# Reading a nanobody interface on a thioredoxin family protein

The starting design is a nanobody (VHH) directed at a thioredoxin family protein from an Actinomycetes bacterium. Nothing here was measured: both the structures and the outcomes are computational predictions.

Target sequence, possibly one domain of the protein: MRIELLYWDGCPSHPEALALLEDVMRSLEIDEPVSVVEVTSDADAHRLAFPGSPTIRVDGHDVDPIGSNGRPALTCRIYRTPEGKISPVPSRRQVEEALR

Starting binder: QVQLQESGGGLVQAGGSLRLSCAASERNFSKYSVGWFRQAPGREREFLAQILGFTDTPYYAESVKDRTTISRDNAKNTVYLEMNNLNADDTGIYFCAAKTTVTGTRSSYFDYWGQGTQVTVSS

Modelled complex:
């Protein structure tokens, strides 16, 4: 299992996303390393198909595939809670489902 | 390249405590996950505790979690291990190790290692 967190330092939410990911992995008893990748240029954003910060991938698959379809860019990513509110990080359920 | 230096080892009485330090040469050490391992003679390295990069979340091996504390002082680029109620089975070489990934406790996941410090528990 290959787990990655990609981020752009211009958005402050990746520590929150990482904390969520760590908590879910602990609850599921997953003892795998998470690669933390800083995306610093538009060229790297395109090369990595980076849709915005933060991005979580499990075995190359985005935890929110529909939200990952935008143009690669150094930008802040928008997620939605189950209640429909805007969130800077994926929902816990999205992360749990990706790790199963 | 990160250089790590353990200190605080030595002879300890059974029932006593150890307090180890791991000092790092690298600025911004807070992004590194840092773990403590130990190795008794004839045994494999055993994971004891890890403090995660970015979040500073501590994580402990089940066998020692009741008597072990890991912490980090980012201003000093130093990680600490405290373990209480020592017994003879705690004798071994204690290693500090670091990696740029977060989570994961296998020794093969850690890229940078200190030279180790001997802890000997006497009765």
């Amino acid at each position: 299992m290959r787990i990655e967190l990609l981020y752009w330092d211009g958005c402050p939410s990746h520590p929150e996303a990482l904390a969520l990911l760590e908590d879910v992995m602990r609850s599921l008893e997953i003892d795998e390393p998470v690669s933390v990748v800083e995306v610093t240029s538009d060229a790297d954003a395109h090369r990595l198909a980076f849709p915005g910060s933060p991005t979580i991938r499990v075995d190359g698959h985005d935890v929110d595939p529909i939200g990952s379809n935008g143009r690669p860019a150094l930008t802040c990513r928008i997620y939605r809670t189950p209640e429909g509110k805007i969130s800077p990080v994926p929902s816990r359920r999205q992360v749990e489902e990706a790790l199963r | 390249q990160v250089q790590l230096q353990e200190s605080g080892g030595g002879l300890v009485q059974a029932g006593g405590s150890l307090r180890l330090s791991c000092a790092a040469s690298e600025r911004n050490f807070s992004k590194y996950s840092v773990g403590w391992f130990r190795q008794a003679p004839g045994r494999e390295r055993e994971f004891l505790a890890q403090i995660l990069g970015f979040t500073d979340t501590p994580y402990y091996a089940e066998s020692v979690k009741d008597r072990t504390t890991i912490s980090r002082d980012n201003a000093k680029n130093t990680v600490y291990l405290e373990m209480n109620n020592l017994n003879a089975d705690d004798t071994g070489i204690y290693f500090c190790a670091a990696k740029t990934t977060v989570t994961g406790t296998r020794s093969s996941y850690f890229d940078y290692w200190g030279q180790g410090t001997q802890v000997t528990v006497s009765s």

Residues are numbered sequentially along each chain, not by an antibody scheme.

The nanobody rests on the target through CDR2 and CDR3. CDR2 lies mainly against a helix: binder L52 packs against target E22, binder T55 against target L18 and A19, and binder F54 spans target L18 and the strand residue V36. In CDR3, binder V102 touches target L18 and pairs its backbone with target V34. Binder T101, T103, T105 and Y109 line the target stretch from D31 to V34, where a loop runs into a strand.

Each round makes one substitution in the binder and compares it with the reference, the best design so far.

## Round 1: G104→N

G104→N, in CDR3, ranks far lower than the starting design, which remains the reference. The glycine only grazes target D31, E32 and P33, yet with asparagine the binder cannot be placed confidently. Glycine takes little room and allows unusual backbone angles, and either property could matter here.

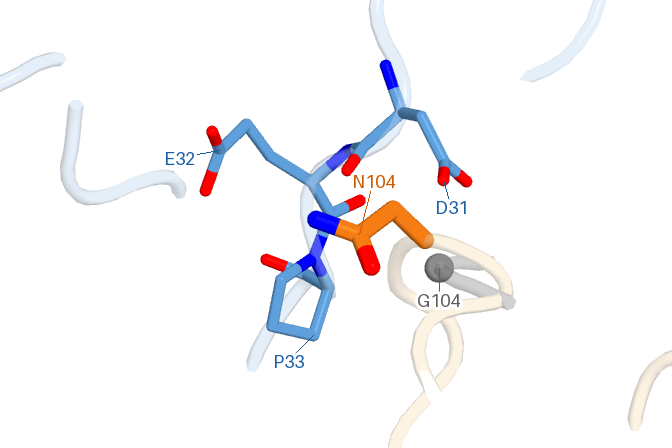
G104→N laid onto the reference pose, with the old residue in gray, the new side chain in orange and target D31, E32 and P33 in blue. These views use one predicted model apiece and draw its polar contacts as dashes; the discussion ignores those that don't recur across predictions.

## Round 2: T101→K

Predicted affinity is far lower with T101→K in CDR3, so threonine stays. It lies against target P33 and V34, whereas the lysine variant has no reliable binding pose. A long, charged chain may be a poor match for this close, largely nonpolar contact.

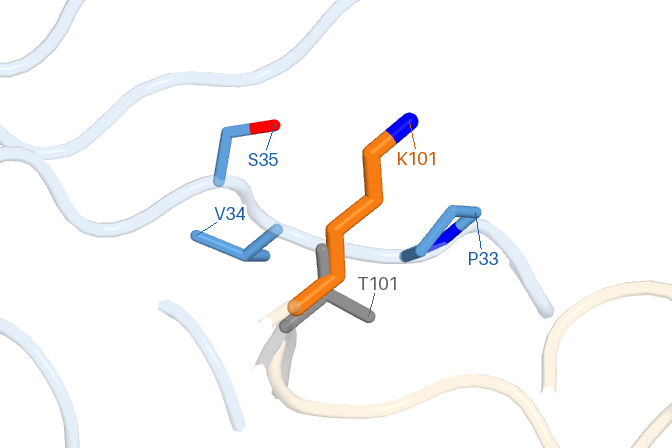
T101→K beside target P33, V34 and S35.

## Round 3: G104→S

G104→S is expected to hurt badly and is discarded. Glycine's light touch on the target loop again gives way to an uncertain pose. Serine is small, which suggests that even a modest side chain disturbs this part of CDR3.

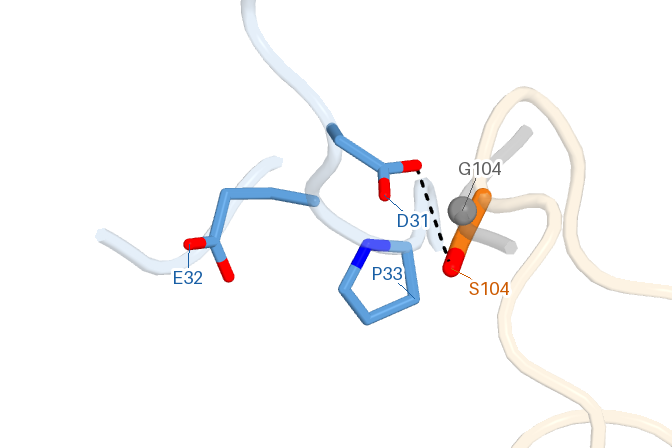
G104→S with target D31, E32 and P33.

## Round 4: S108→T

The CDR3 substitution S108→T ranks far lower, leaving the reference unchanged. The serine has no consistent contact with the target, and the variant has no dependable pose, so contacts do not explain the loss. Threonine's extra methyl group might alter the shape of CDR3.

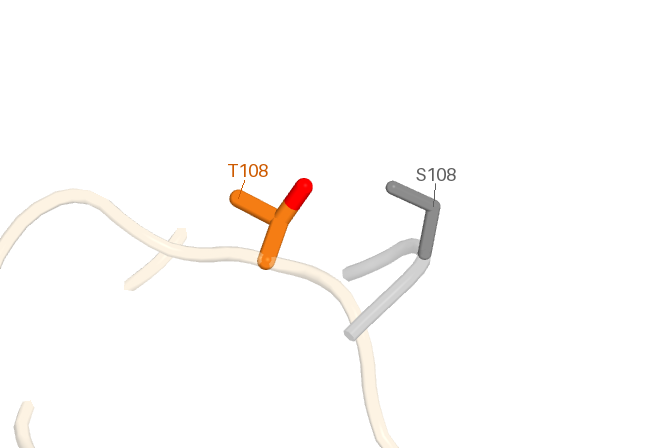
S108→T laid onto the reference pose, with no target residue near enough to draw.

## Round 5: Y109→I

With Y109→I in CDR3, the design is expected to be a much weaker binder, and tyrosine is kept. The tyrosine rests against target P33, while the isoleucine variant finds no convincing placement. Aromatic rings often stack well on proline, and a branched aliphatic chain may be unable to replace that flat surface.

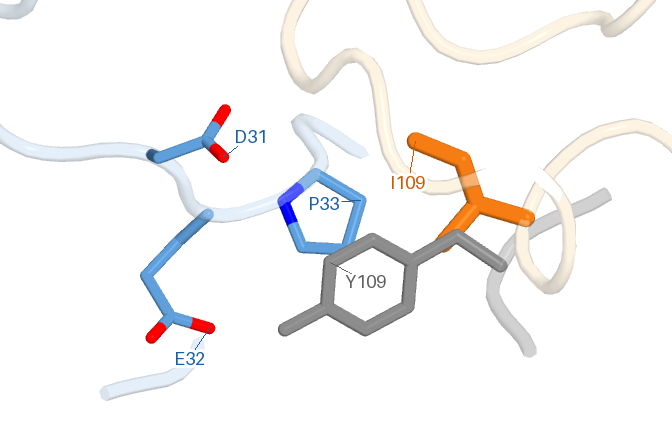
Y109→I near target D31, E32 and P33.

## Round 6: G104→L

G104→L ranks far below the reference and is dropped. Where glycine skims the target loop, leucine leaves the binding pose unresolved. Polar and nonpolar replacements have now fared alike, pointing to space or backbone shape as the likely constraint.

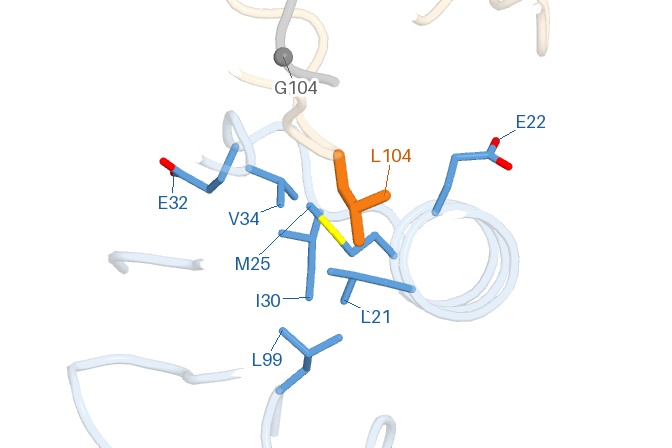
G104→L laid onto the reference pose, among target L21, E22, M25, I30, E32, V34 and L99.

## Round 7: V102→L

Predicted affinity is lower for V102→L in CDR3, so valine remains. Leucine keeps the backbone hydrogen bond to target V34 and the packing on target L18, and also reaches target V36. Elsewhere, binder K31 gains a salt bridge to target E38, and binder T55 meets target P15. These gains do not explain the result, and they show that added contacts need not improve a design.

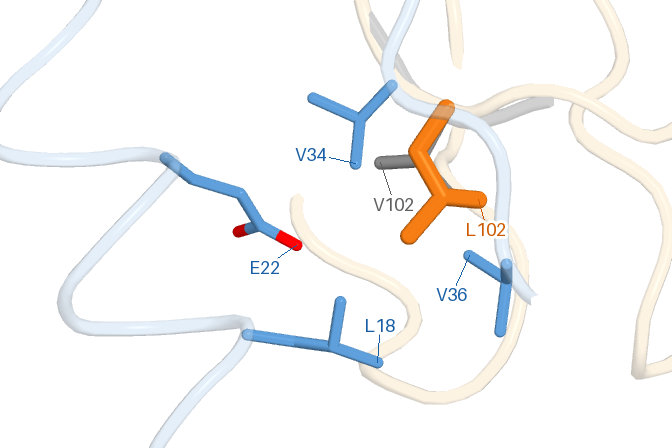
V102→L with target L18, E22, V34 and V36.

## Round 8: T57→I

T57→I, in CDR2, ranks higher and becomes the reference. Threonine only brushes target E22 and R26, whereas isoleucine settles against target A19 on the helix. Covering alanine's methyl group with a nonpolar side chain plausibly helps.

The surroundings shift too. Binder F54 gains target H14, while binder T55 and V102 lose their packing on target L18. Binder K31 pairs with target E38 and binder T55 meets target P15, but both contacts also appeared in round 7, so they are unlikely to be the whole explanation.

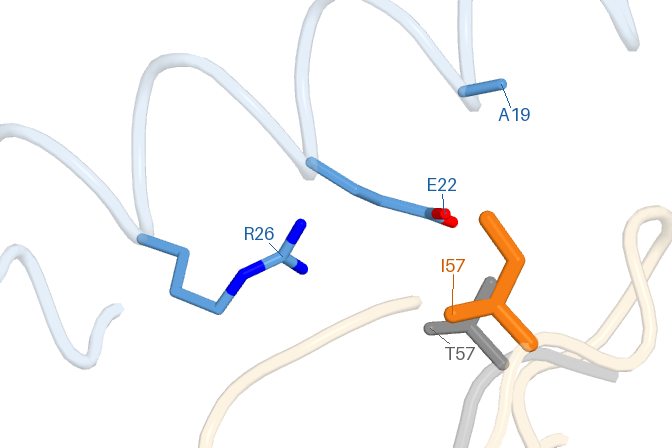
T57→I beside target A19, E22 and R26.

## Round 9: I57→F

I57→F is expected to hurt greatly, and isoleucine stays. Phenylalanine gives up target A19 to lie against target E22 and R26, while binder V102 regains target L18. The ring may be too large for the spot isoleucine occupies, trading a snug nonpolar contact for charged neighbours.

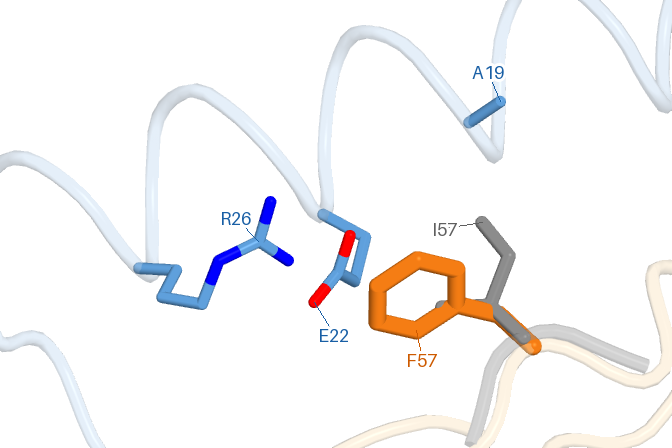
I57→F with target A19, E22 and R26.

## Round 10: Y59→F

The CDR2 substitution Y59→F ranks lower and is not kept. Tyrosine is at the edge of contact with target E22 and R26, and phenylalanine packs against that arginine. Since the only chemical difference is the hydroxyl, a polar tip seems useful beside these charged residues.

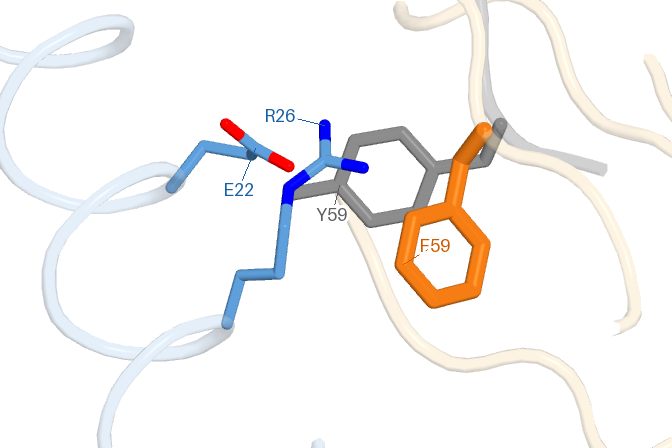
Y59→F next to target E22 and R26.

## Round 11: Y109→W

Y109→W is expected to give a weaker binder, so the reference holds. In this reference, tyrosine packs against target P33 and hydrogen bonds to the backbone of target D31. Tryptophan spreads across target D31, E32 and P33 but loses that bond. The broader ring apparently does not make up for tyrosine's particular fit.

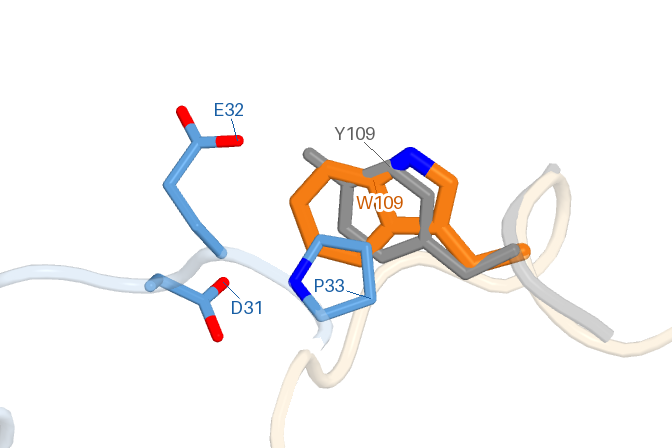
Y109→W against target D31, E32 and P33.

## Round 12: G104→E

With G104→E, predicted affinity is far lower, and glycine is retained. Its faint contact with target D31, E32 and P33 is replaced by no trustworthy pose. Repulsion from the acidic loop could contribute, but neutral replacements also fared badly, so the simpler inference is that this position needs glycine itself.

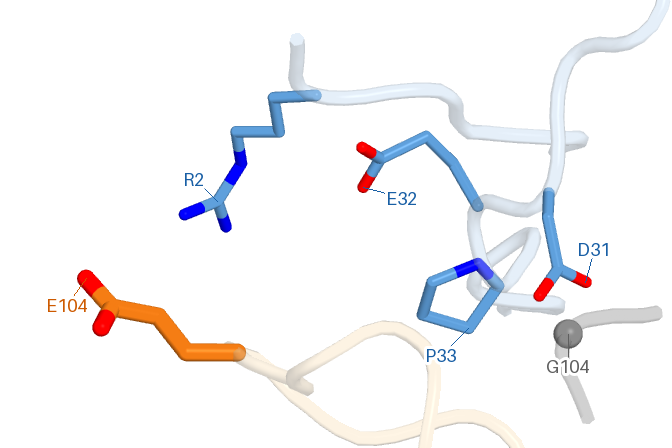
G104→E laid onto the reference pose, near target R2, D31, E32 and P33.

## Round 13: F54→R

F54→R, in CDR2, ranks far lower and is set aside. Phenylalanine covers target Y7, H14, L18 and V36, a largely nonpolar patch where helix meets sheet. Arginine keeps target Y7 and V36, even hydrogen bonding to the tyrosine, but loses target H14 and L18. Although binder T55 and V102 pick up target L18, a flexible, charged chain seems a poor stand-in for the ring.

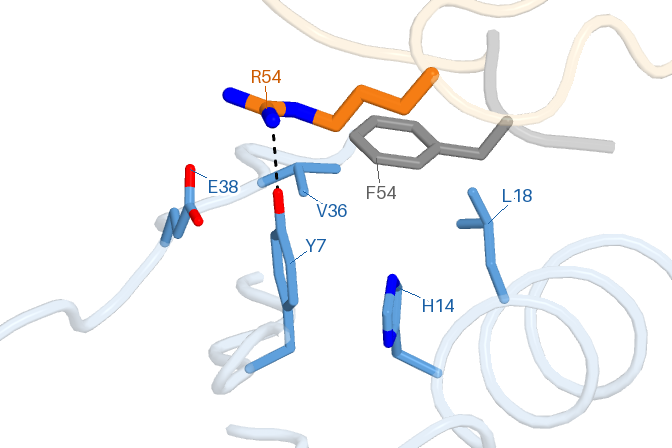
F54→R among target Y7, H14, L18, V36 and E38.

## Round 14: T105→V

The CDR3 substitution T105→V is expected to hurt severely, so threonine stays. Threonine packs against target D31 and hydrogen bonds to it through both backbone and side chain. Valine preserves only the backbone bond. The two residues are nearly the same shape, which makes the hydroxyl's bond to the aspartate the likely difference.

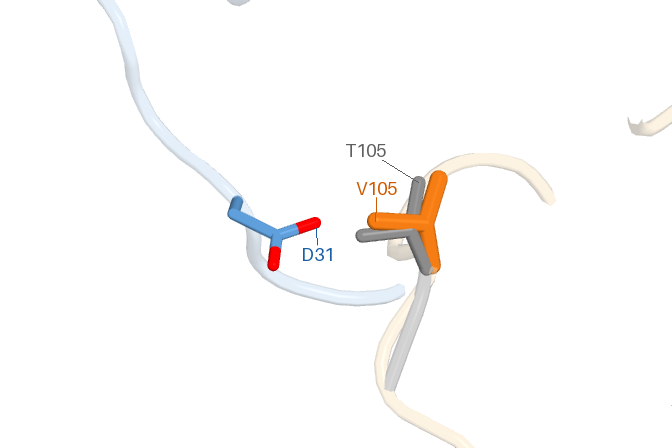
T105→V beside target D31.

## Round 15: T103→H

Predicted affinity is higher with T103→H in CDR3, which joins I57 in the new reference. Threonine touches target E22 and hydrogen bonds to the backbone of target E32. Histidine instead bonds to target E22 and the backbone of target I30, and packs against target E22, M25 and D31. Its polar ring appears to bridge helix and loop, which may outweigh binder T105 losing its packing on target D31.

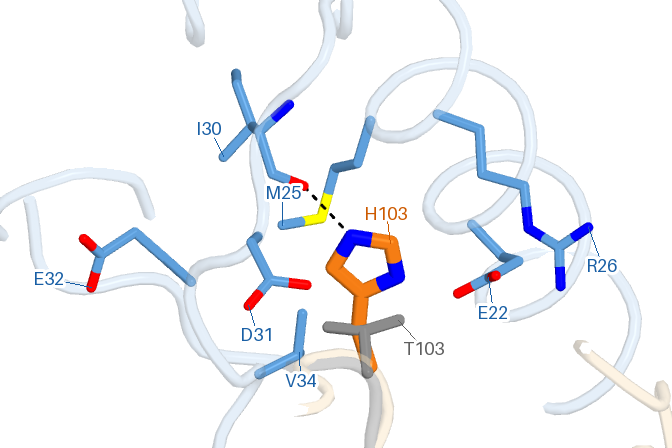
T103→H with target E22, M25, R26, I30, D31, E32 and V34.

## Round 16: T101→I

T101→I ranks far lower and is not carried forward. Threonine sits against target P33 and V34, but the isoleucine variant cannot be positioned with confidence. Lysine did likewise, so charge alone cannot account for both losses. Threonine's small size or its hydroxyl may be what matters.

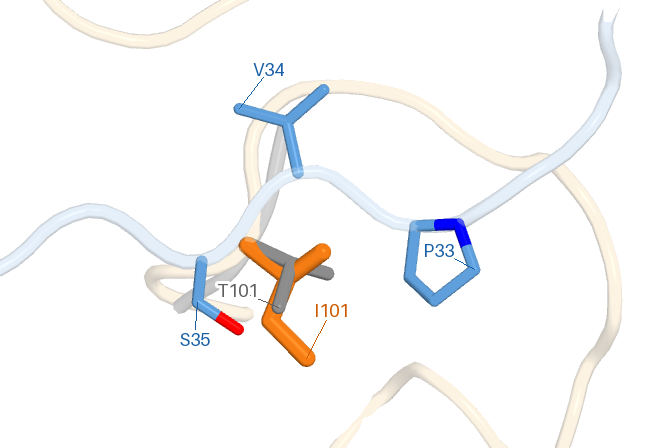
T101→I near target P33, V34 and S35.

## Round 17: Y109→S

A much weaker binder is expected from Y109→S, and the reference stands. Tyrosine's packing on target P33 disappears, and serine makes no lasting contact in its place. Tryptophan cost less than isoleucine or serine against their respective references, consistent with a need for an aromatic ring here.

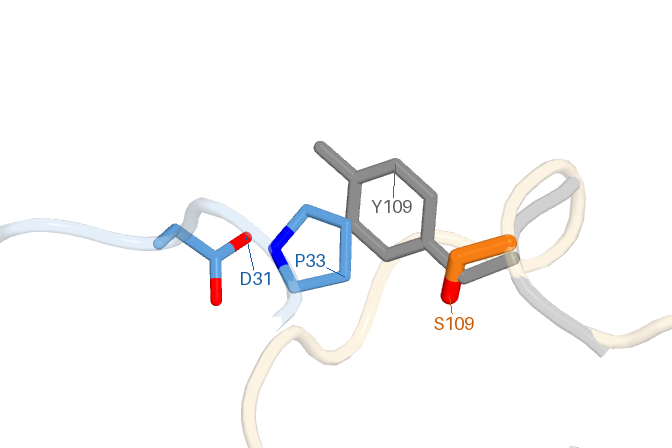
Y109→S with target D31 and P33.

## Round 18: L52→S

L52→S, in CDR2, is expected to help and becomes the reference. Leucine merely packs against target E22, whereas serine hydrogen bonds to it. Binder T55 now bonds to that glutamate too, while binder H103 lets go of it. Binder V102 gains packing on target L18 and E22 and loses it on target V34. A small hydroxyl side chain probably gives the carboxylate better surroundings than leucine does.

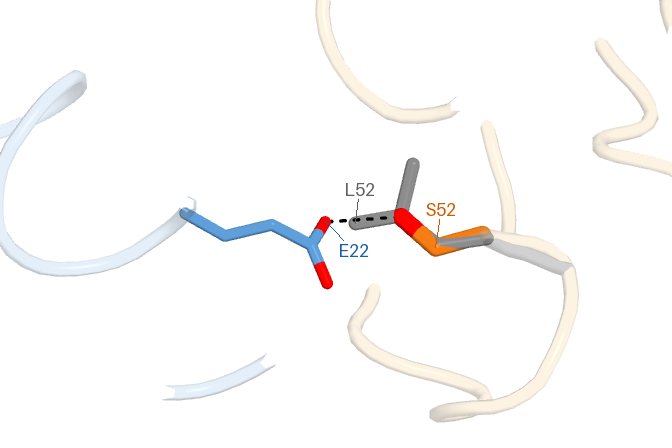
L52→S beside target E22.

## The final design

The best design carries L52→S, T57→I and T103→H. It ranks far higher than the start, and its interface is predicted with confidence.

Final binder: QVQLQESGGGLVQAGGSLRLSCAASERNFSKYSVGWFRQAPGREREFLAQISGFTDIPYYAESVKDRTTISRDNAKNTVYLEMNNLNADDTGIYFCAAKTTVHGTRSSYFDYWGQGTQVTVSS

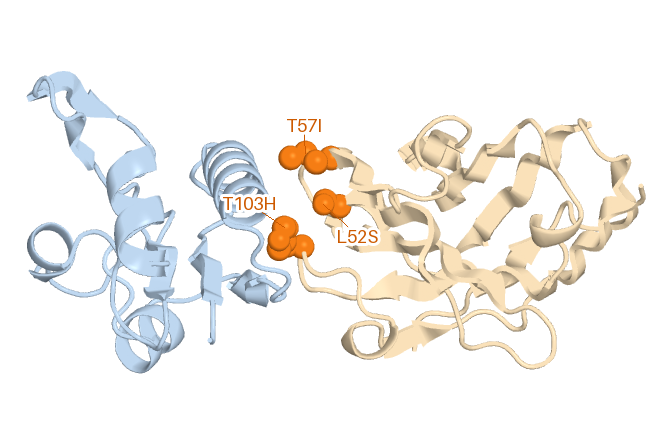
The whole final complex, with the target in pale blue, the binder in pale orange and the side chains from L52→S, T57→I and T103→H as orange spheres.

## What this target wants from a binder

Along the helix, the predictions favor matching each patch's chemistry. Target E22 suits hydroxyl groups, supplied in the final design by binder S52, T55 and Y59. Target A19 suits a medium-sized aliphatic residue, binder I57. The patch of target Y7, H14, L18 and V36 suits the nonpolar ring of binder F54.

Along the loop and strand, the predictions favor a closely fitted CDR3. Binder V102 pairs with the backbone of target V34, with binder T101 packed alongside. Binder H103 reaches target M25, R26 and the I30 backbone, binder T105 offers a hydroxyl to target D31, and binder Y109 covers target P33. Salt bridges from binder K31 to target E38 and from binder R106 to target D31 are also modelled, though neither was tested directly.

In the binder, the predictions argue against replacing G104, enlarging T101, V102 or S108, putting a bulky ring at 57 or arginine at 54, removing the hydroxyl of Y59 or T105, and exchanging Y109, especially for a nonaromatic residue. They favor side chains that suit the local shape and polarity over ones that simply touch more of the target.